A tyrosine on a β-strand near the target's C-terminus sat at the centre of this site, among valines and leucines. The target was an antibiotic biosynthesis monooxygenase from Victivallales, possibly a single domain of it, and the binder was a 75-residue minibinder. Structures and outcomes were all computed, with each mutation's effect inferred from a predicted interface and never measured.

Target sequence: MFKLVVVVQTLPEKAEAFEEMVRPLIENSRREKGNISYDVLPDVLHQNTYLILETWENDKALEEHKATRHYLDFAESVNGYIAAPLVLYRVEPKKVSLF

Starting binder: DEANFSGDPIYELEIIAESENPSEPFDLDDPEYRRQWLRITPFLAEEFIRENDLEDVDVLVEFLPGGRANIRFYR

A model of the two together, with the target as the first chain:
Amino acid sequence: MFKLVVVVQTLPEKAEAFEEMVRPLIENSRREKGNISYDVLPDVLHQNTYLILETWENDKALEEHKATRHYLDFAESVNGYIAAPLVLYRVEPKKVSLF
Amino acid sequence: DEANFSGDPIYELEIIAESENPSEPFDLDDPEYRRQWLRITPFLAEEFIRENDLEDVDVLVEFLPGGRANIRFYR
């Protein structure tokens, strides 16, 4: 189990359109067997900025996600909405010691 | 105010930044990516504390070369 964080900076005039565009991505991603959670949240401290927050069971689940129509539709469209390239932050929890 | 975190943490989050487009270079010295690190690490720490019911933990964030960071939790 691991998390992904994608920081999205939209063009100012595209922020509301981006929110509408990602709705099918959120809804359909949550229905994937290997998805634990999928959310898109606005960053109130930075205008036109969103976090895509994903939790997946394993790398196979993520690979299957990237083959879906809802992912591909997003990937094909997103460049028309963004002001900067997307960067993915992969987060891996490790339990270091027992309590 | 600043504690010595020389003991063992109870949890660690390892964070690795990757480009969504593998054919494009990822420049870790770009100020935009440094700002993103500062935005996301407090959020991830707070979320992890809540999800795991961690109480009275101290948090240390370490930024590493190669688009990496660690968030460590100490009691």

That tyrosine was Y89. The binder's first strand paired with the target's backbone from L88 to V96, while its second helix lay across the sheet, covering Y89, V7, L53 and V91. Below, mutated positions always belong to the binder and the residues they contact to the target. Each variant was built on the current lead, initially the starting binder, and compared with it.

The first variant combined E20A, I40L and F43M. Loop residue E20 had touched L86 and L88, while helix residues I40 and F43 had touched Y89 and L53, respectively. The predicted interaction was essentially unaffected, and the lead stayed. A20 hydrogen-bonded to the L86 backbone and L40 reached both V5 and Y89, but M43 found no stable partner, so gains and losses may have cancelled.

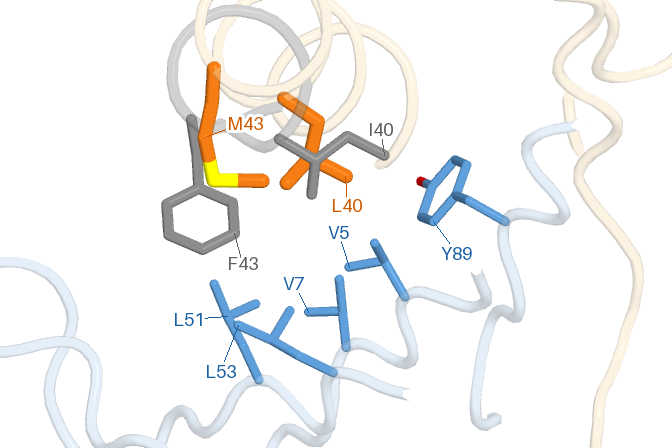
I40L and F43M (old side chains gray, new orange) with target V5, L53 and Y89 in blue. The close-ups each come from a single predicted structure, whose polar contacts are dashed; a bond that most other predictions lack is treated as absent in the text.

Next came E12P, E14D, F26M and F43V. Strand residues E12 and E14 had paired with the backbones of K94 and E92, and E14 had also formed a salt bridge to K94. F26 had rested on V87, and F43 on L53. The predicted consequence was greatly weakened binding, and the set was dropped. No reliable pose emerged. Proline is the main suspect, since it lacks the backbone NH used in strand pairing.

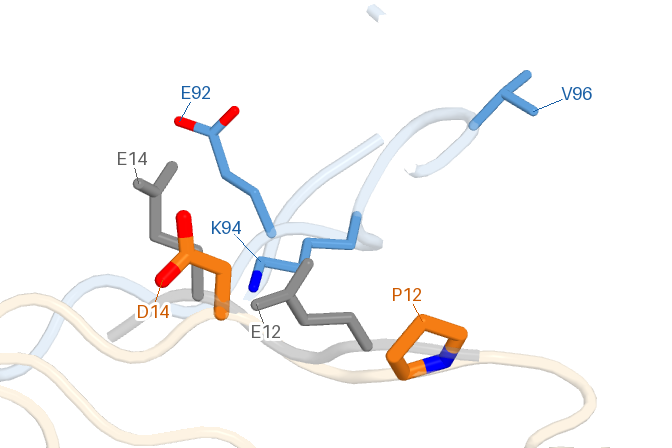
E12P and E14D with target E92, K94 and V96.

I10V and E20M altered opposite ends of the binder's strand, where I10 had paired with V96 and E20 had lain against L86 and L88. The modelled grip tightened, and this became the current lead. V10 only grazed V96, but M20 contacted V6, L86 and L88 and hydrogen-bonded to the L86 backbone. A long nonpolar side chain probably suited this greasy patch better than a carboxylate.

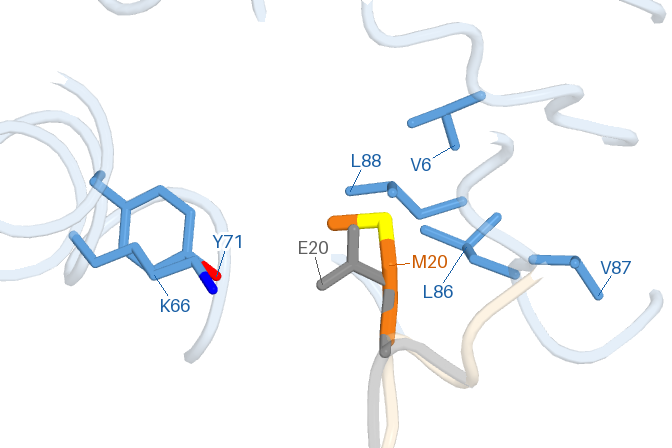
E20M with target V6, L86 and L88.

E24R and E47K reversed the charges of a loop residue that had brushed P85 and a helix residue that had formed a salt bridge with K3. With these included, the binder was expected to track the lead closely, and they were set aside. R24 settled on P85, while K47 lost the bridge and merely skimmed L53. That bridge appeared dispensable.

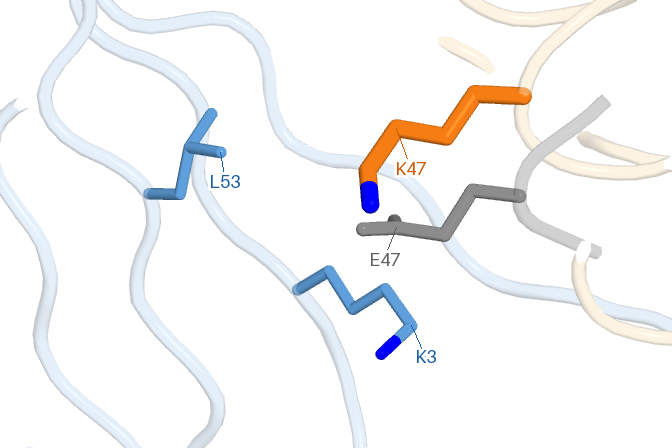
E47K with target K3 and L53.

I15V shortened a strand residue that had packed against Y89 and V91. Its predicted affinity exceeded the lead's, and it was kept. V15 retained both partners, while the binder's I40 reached V7 and its F43 reached L51. The smaller side chain may have let the helix sit closer to the target's sheet.

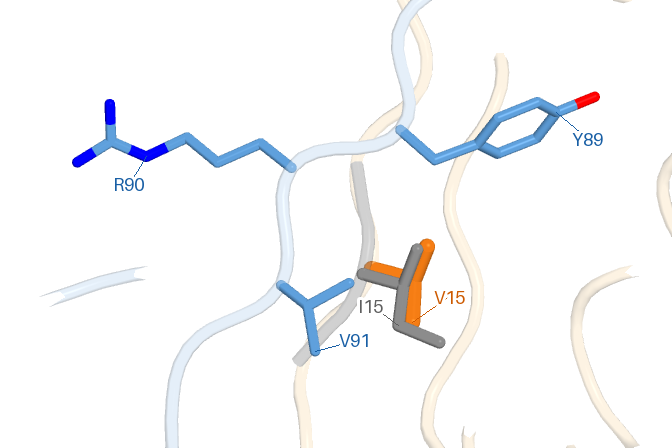
I15V with target Y89 and V91.

N4L changed a first-helix residue with no lasting target contact, and A17I enlarged a strand residue lying against Y89. The modelled interaction suffered badly, so neither was retained. I17 still touched Y89, but the binder's Q36 stopped packing on that ring and M20 lost its backbone bond to L86. The added bulk probably crowded the tyrosine and displaced neighbouring contacts.

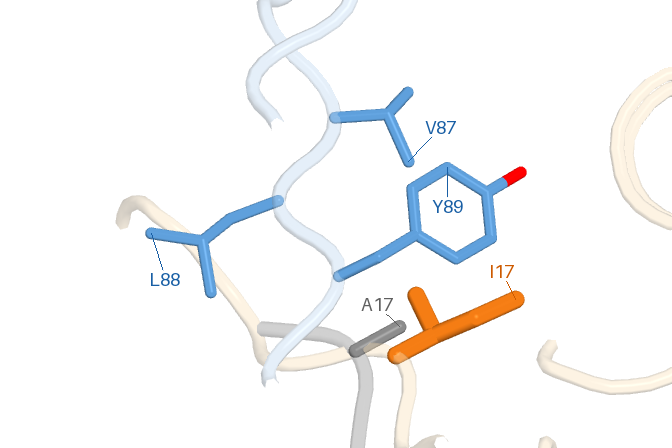
A17I with target V87, L88 and Y89.

Another variant carried N4A, F5A, L28Q and E47R. Of the old residues, only E47 had engaged the target, through its bridge to K3. Predicted binding strengthened, and all four mutations entered the lead. R47 lay against L53, though close to the like charge of K3, and the other positions stayed off the interface. These contacts did not clearly explain the gain.

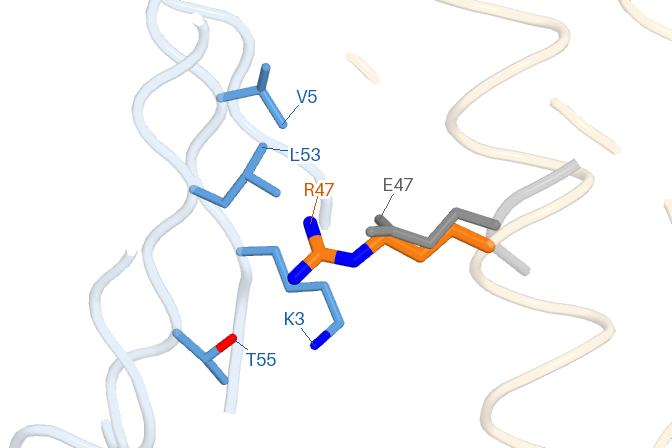
E47R with target K3 and L53.

L13F and N21G replaced a strand leucine nestled against V91 and P93 and a loop asparagine that had grazed P85. The computed grip loosened sharply, and the lead stood. F13 kept V91 but lost P93, G21 made no steady contact, and the binder's R47 left L53. The ring may have been too large for the space, although glycine could also have slackened the loop.

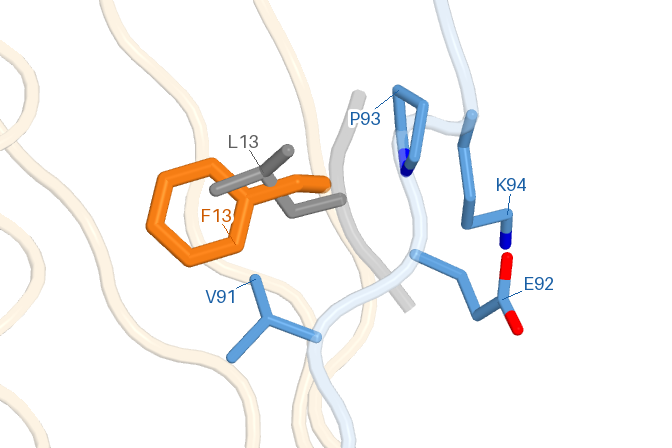
L13F with target V91 and P93.

E14L, Q36R and E51F were tried together. E14 had paired with E92 and touched K94. On the helix, Q36 had touched V7 and hydrogen-bonded to Y89 while lying against it, and E51 had bridged to K3. The variant was predicted to underperform the lead by a wide margin and was discarded. L14 kept the old contacts, but R36 turned toward P85 and V87, and F51 found no partner. Losing the Y89 bond or the K3 bridge could have been responsible.

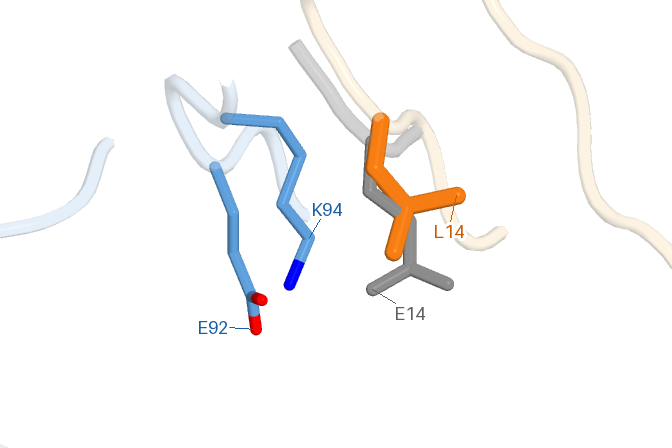
E14L with target E92 and K94.

I16M, R39F and L44I changed a strand residue paired with R90 and helix residues resting on H46 and V91, respectively. Predicted affinity roughly equalled the lead's, and they were not adopted. Each replacement kept its partner, suggesting some latitude at these positions.

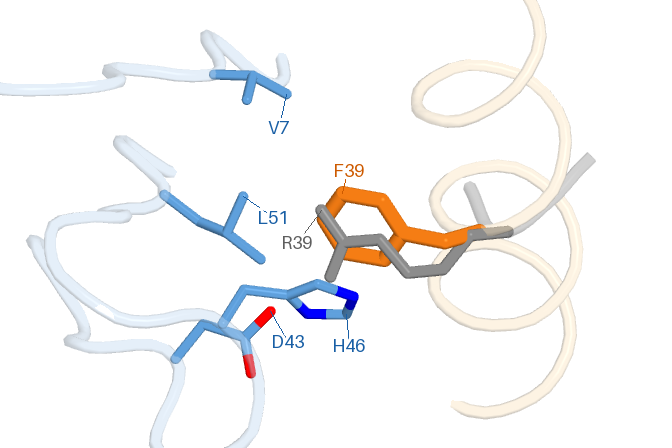
R39F with target D43 and H46.

N21D and E24R, at loop positions that had only brushed P85, were combined with W37F, whose tryptophan had packed against Y89. The modelled interaction benefited, and all three were carried forward. D21 remained peripheral, R24 lay on P85, F37 stayed on Y89, and the binder's Q36 gained V87. Since E24R had brought no gain alongside E47K, the smaller ring or the aspartate may have mattered more.

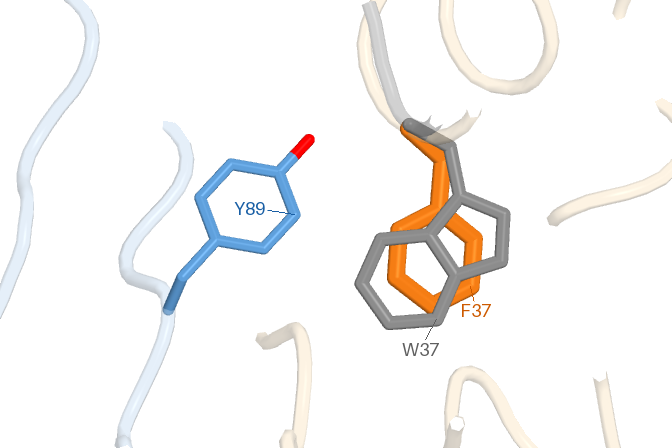
W37F with target Y89.

E18I, Q36S, R39N and E51D followed. E18 had paired with the L88 backbone, Q36 had spanned V7, V87 and Y89, R39 had hydrogen-bonded to H46, and E51 had bridged to K3. The computed result was much weaker binding, and the lead was unchanged. I18 added packing on L88, and N39 still held H46. However, S36 kept only its hydrogen bond to Y89, and D51 hardly reached K3. The shorter side chains at 36 and 51 plausibly fell short of their partners.

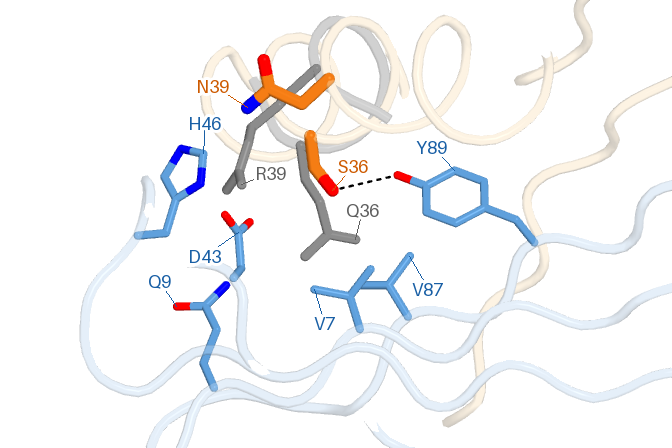
Q36S and R39N with target V7, H46, V87 and Y89.

The binder was then altered by E12L, E18Q and L44I. E12 had by now held K94 through both its backbone and a salt bridge, E18 had paired with L88, and L44 had touched V91. Its predicted hold slackened greatly, and the variant was dropped. Strand pairing survived and I44 added V5, but L12 could not form the bridge. With L44I tolerated earlier, that lost charge was a likely cause, though E18Q was not cleared.

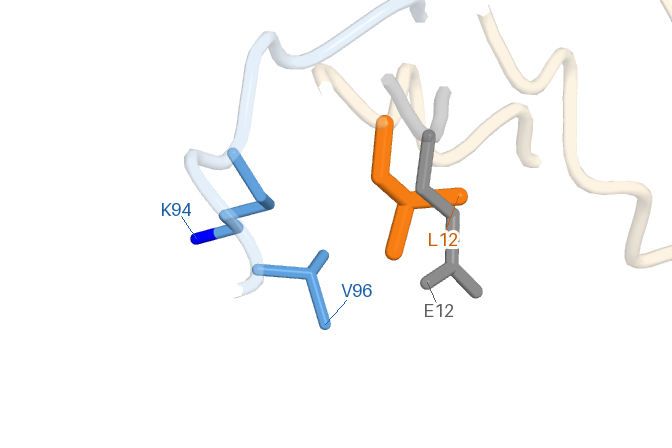
E12L with target K94 and V96.

A5P changed a residue away from the interface, and E18S trimmed the one paired with L88. This binder was expected to perform much like the lead, which stayed in place. P5 remained out of contact and S18 kept the backbone bond, so the glutamate side chain seemed unnecessary.

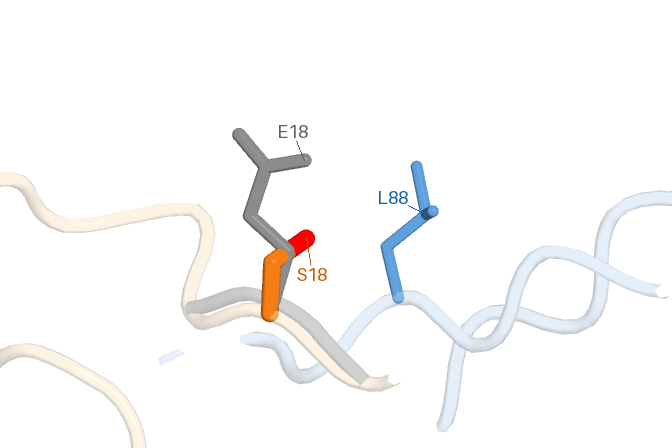
E18S with target L88.

E12Q, E14K, R39G and I40E replaced the strand glutamates flanking K94, the arginine on H46 and the isoleucine covering V5 and Y89. Predicted affinity trailed the lead's by far, and none was kept. Q12 and K14 retained only backbone pairing, G39 lost H46, and E40 hydrogen-bonded to Y89 while the binder's Q36 gave up its packing there. Both a less acidic strand beside K94 and a charge on the nonpolar sheet could have hurt.

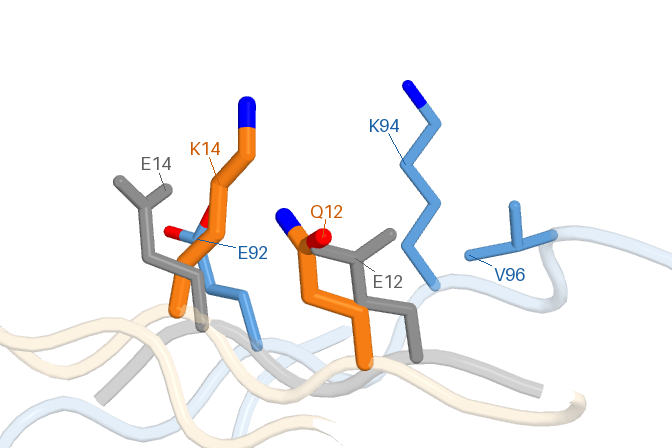
E12Q and E14K with target E92 and K94.

E18T and Y33D changed the strand residue paired with L88 and a helix tyrosine that had rested on V87. The predicted interaction improved, making this the current lead. T18 kept the backbone bond, D33 made no stable contact, and the binder's D21 settled onto P85. The contacts offered little explanation. Threonine favors strands, but so does isoleucine, which had appeared here in a losing variant.

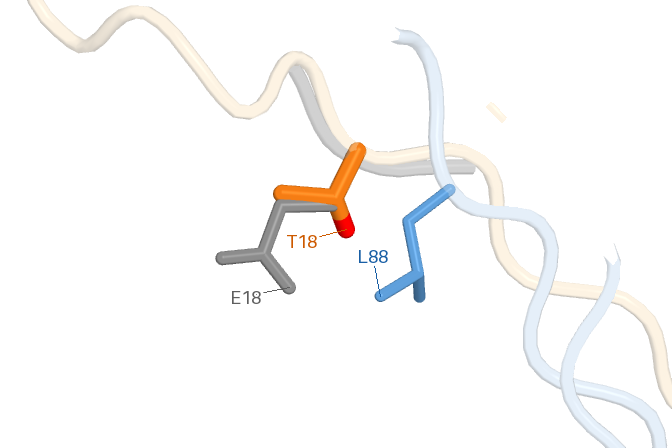
E18T with target L88.

I40E was also made alone, replacing the helix residue that had covered V5 and Y89. Predicted binding weakened severely, and the mutation was rejected. E40 touched V7 and hydrogen-bonded to Y89 but left V5, and the binder's R39 lost a salt bridge to target D43. The new hydrogen bond probably could not repay the cost of burying a carboxylate. This mutation may also have accounted for much of the earlier loss in the variant that contained it.

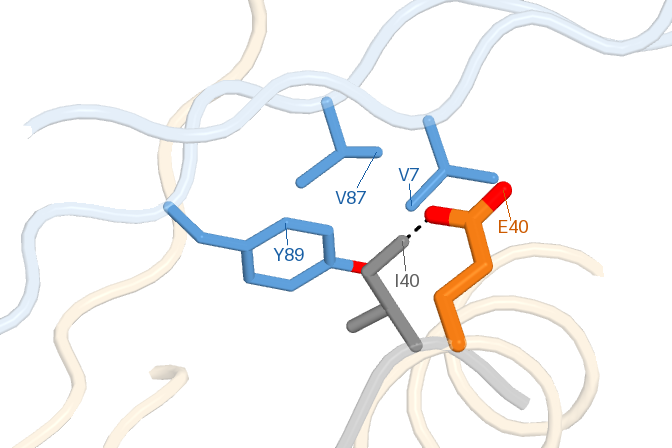
I40E with target V7, V87 and Y89, the old binder overlaid on the new pose.

The best design was therefore the lead that had gained E18T and Y33D. It carried N4A, F5A, I10V, I15V, E18T, E20M, N21D, E24R, L28Q, Y33D, W37F and E47R. Its interface was confidently modelled, and it was predicted to bind far better than the starting binder.

Final binder: DEAAASGDPVYELEVIATSMDPSRPFDQDDPEDRRQFLRITPFLAERFIRENDLEDVDVLVEFLPGGRANIRFYR

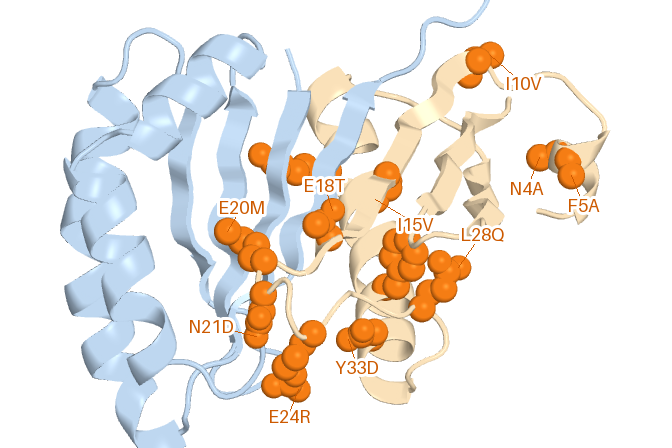
The final complex, with the target pale blue, the binder pale orange and side chains that differ from the start as orange spheres.

Overall, the predictions favored a binder strand paired along the target from L86 to K94, with a helix closing over Y89. Around that tyrosine they preferred a compact valine at binder position 15, alanine at 17, glutamine at 36, an aromatic ring at 37 and isoleucine or leucine at 40. Leucine at 13 fitted target V91 and P93, and methionine at 20 covered target V6, L86 and L88. At the edges, glutamates at 12 and 14 near target K94, and at 51 near target K3, were present in every lead, while positions 16, 39, 44 and 47 accepted substitutions.

The clearest thing to avoid was an acidic residue at binder position 40. Proline in the paired strand, extra bulk at 13 or 17, and replacement of Q36 or the edge glutamates also accompanied large predicted losses, though always together with other mutations.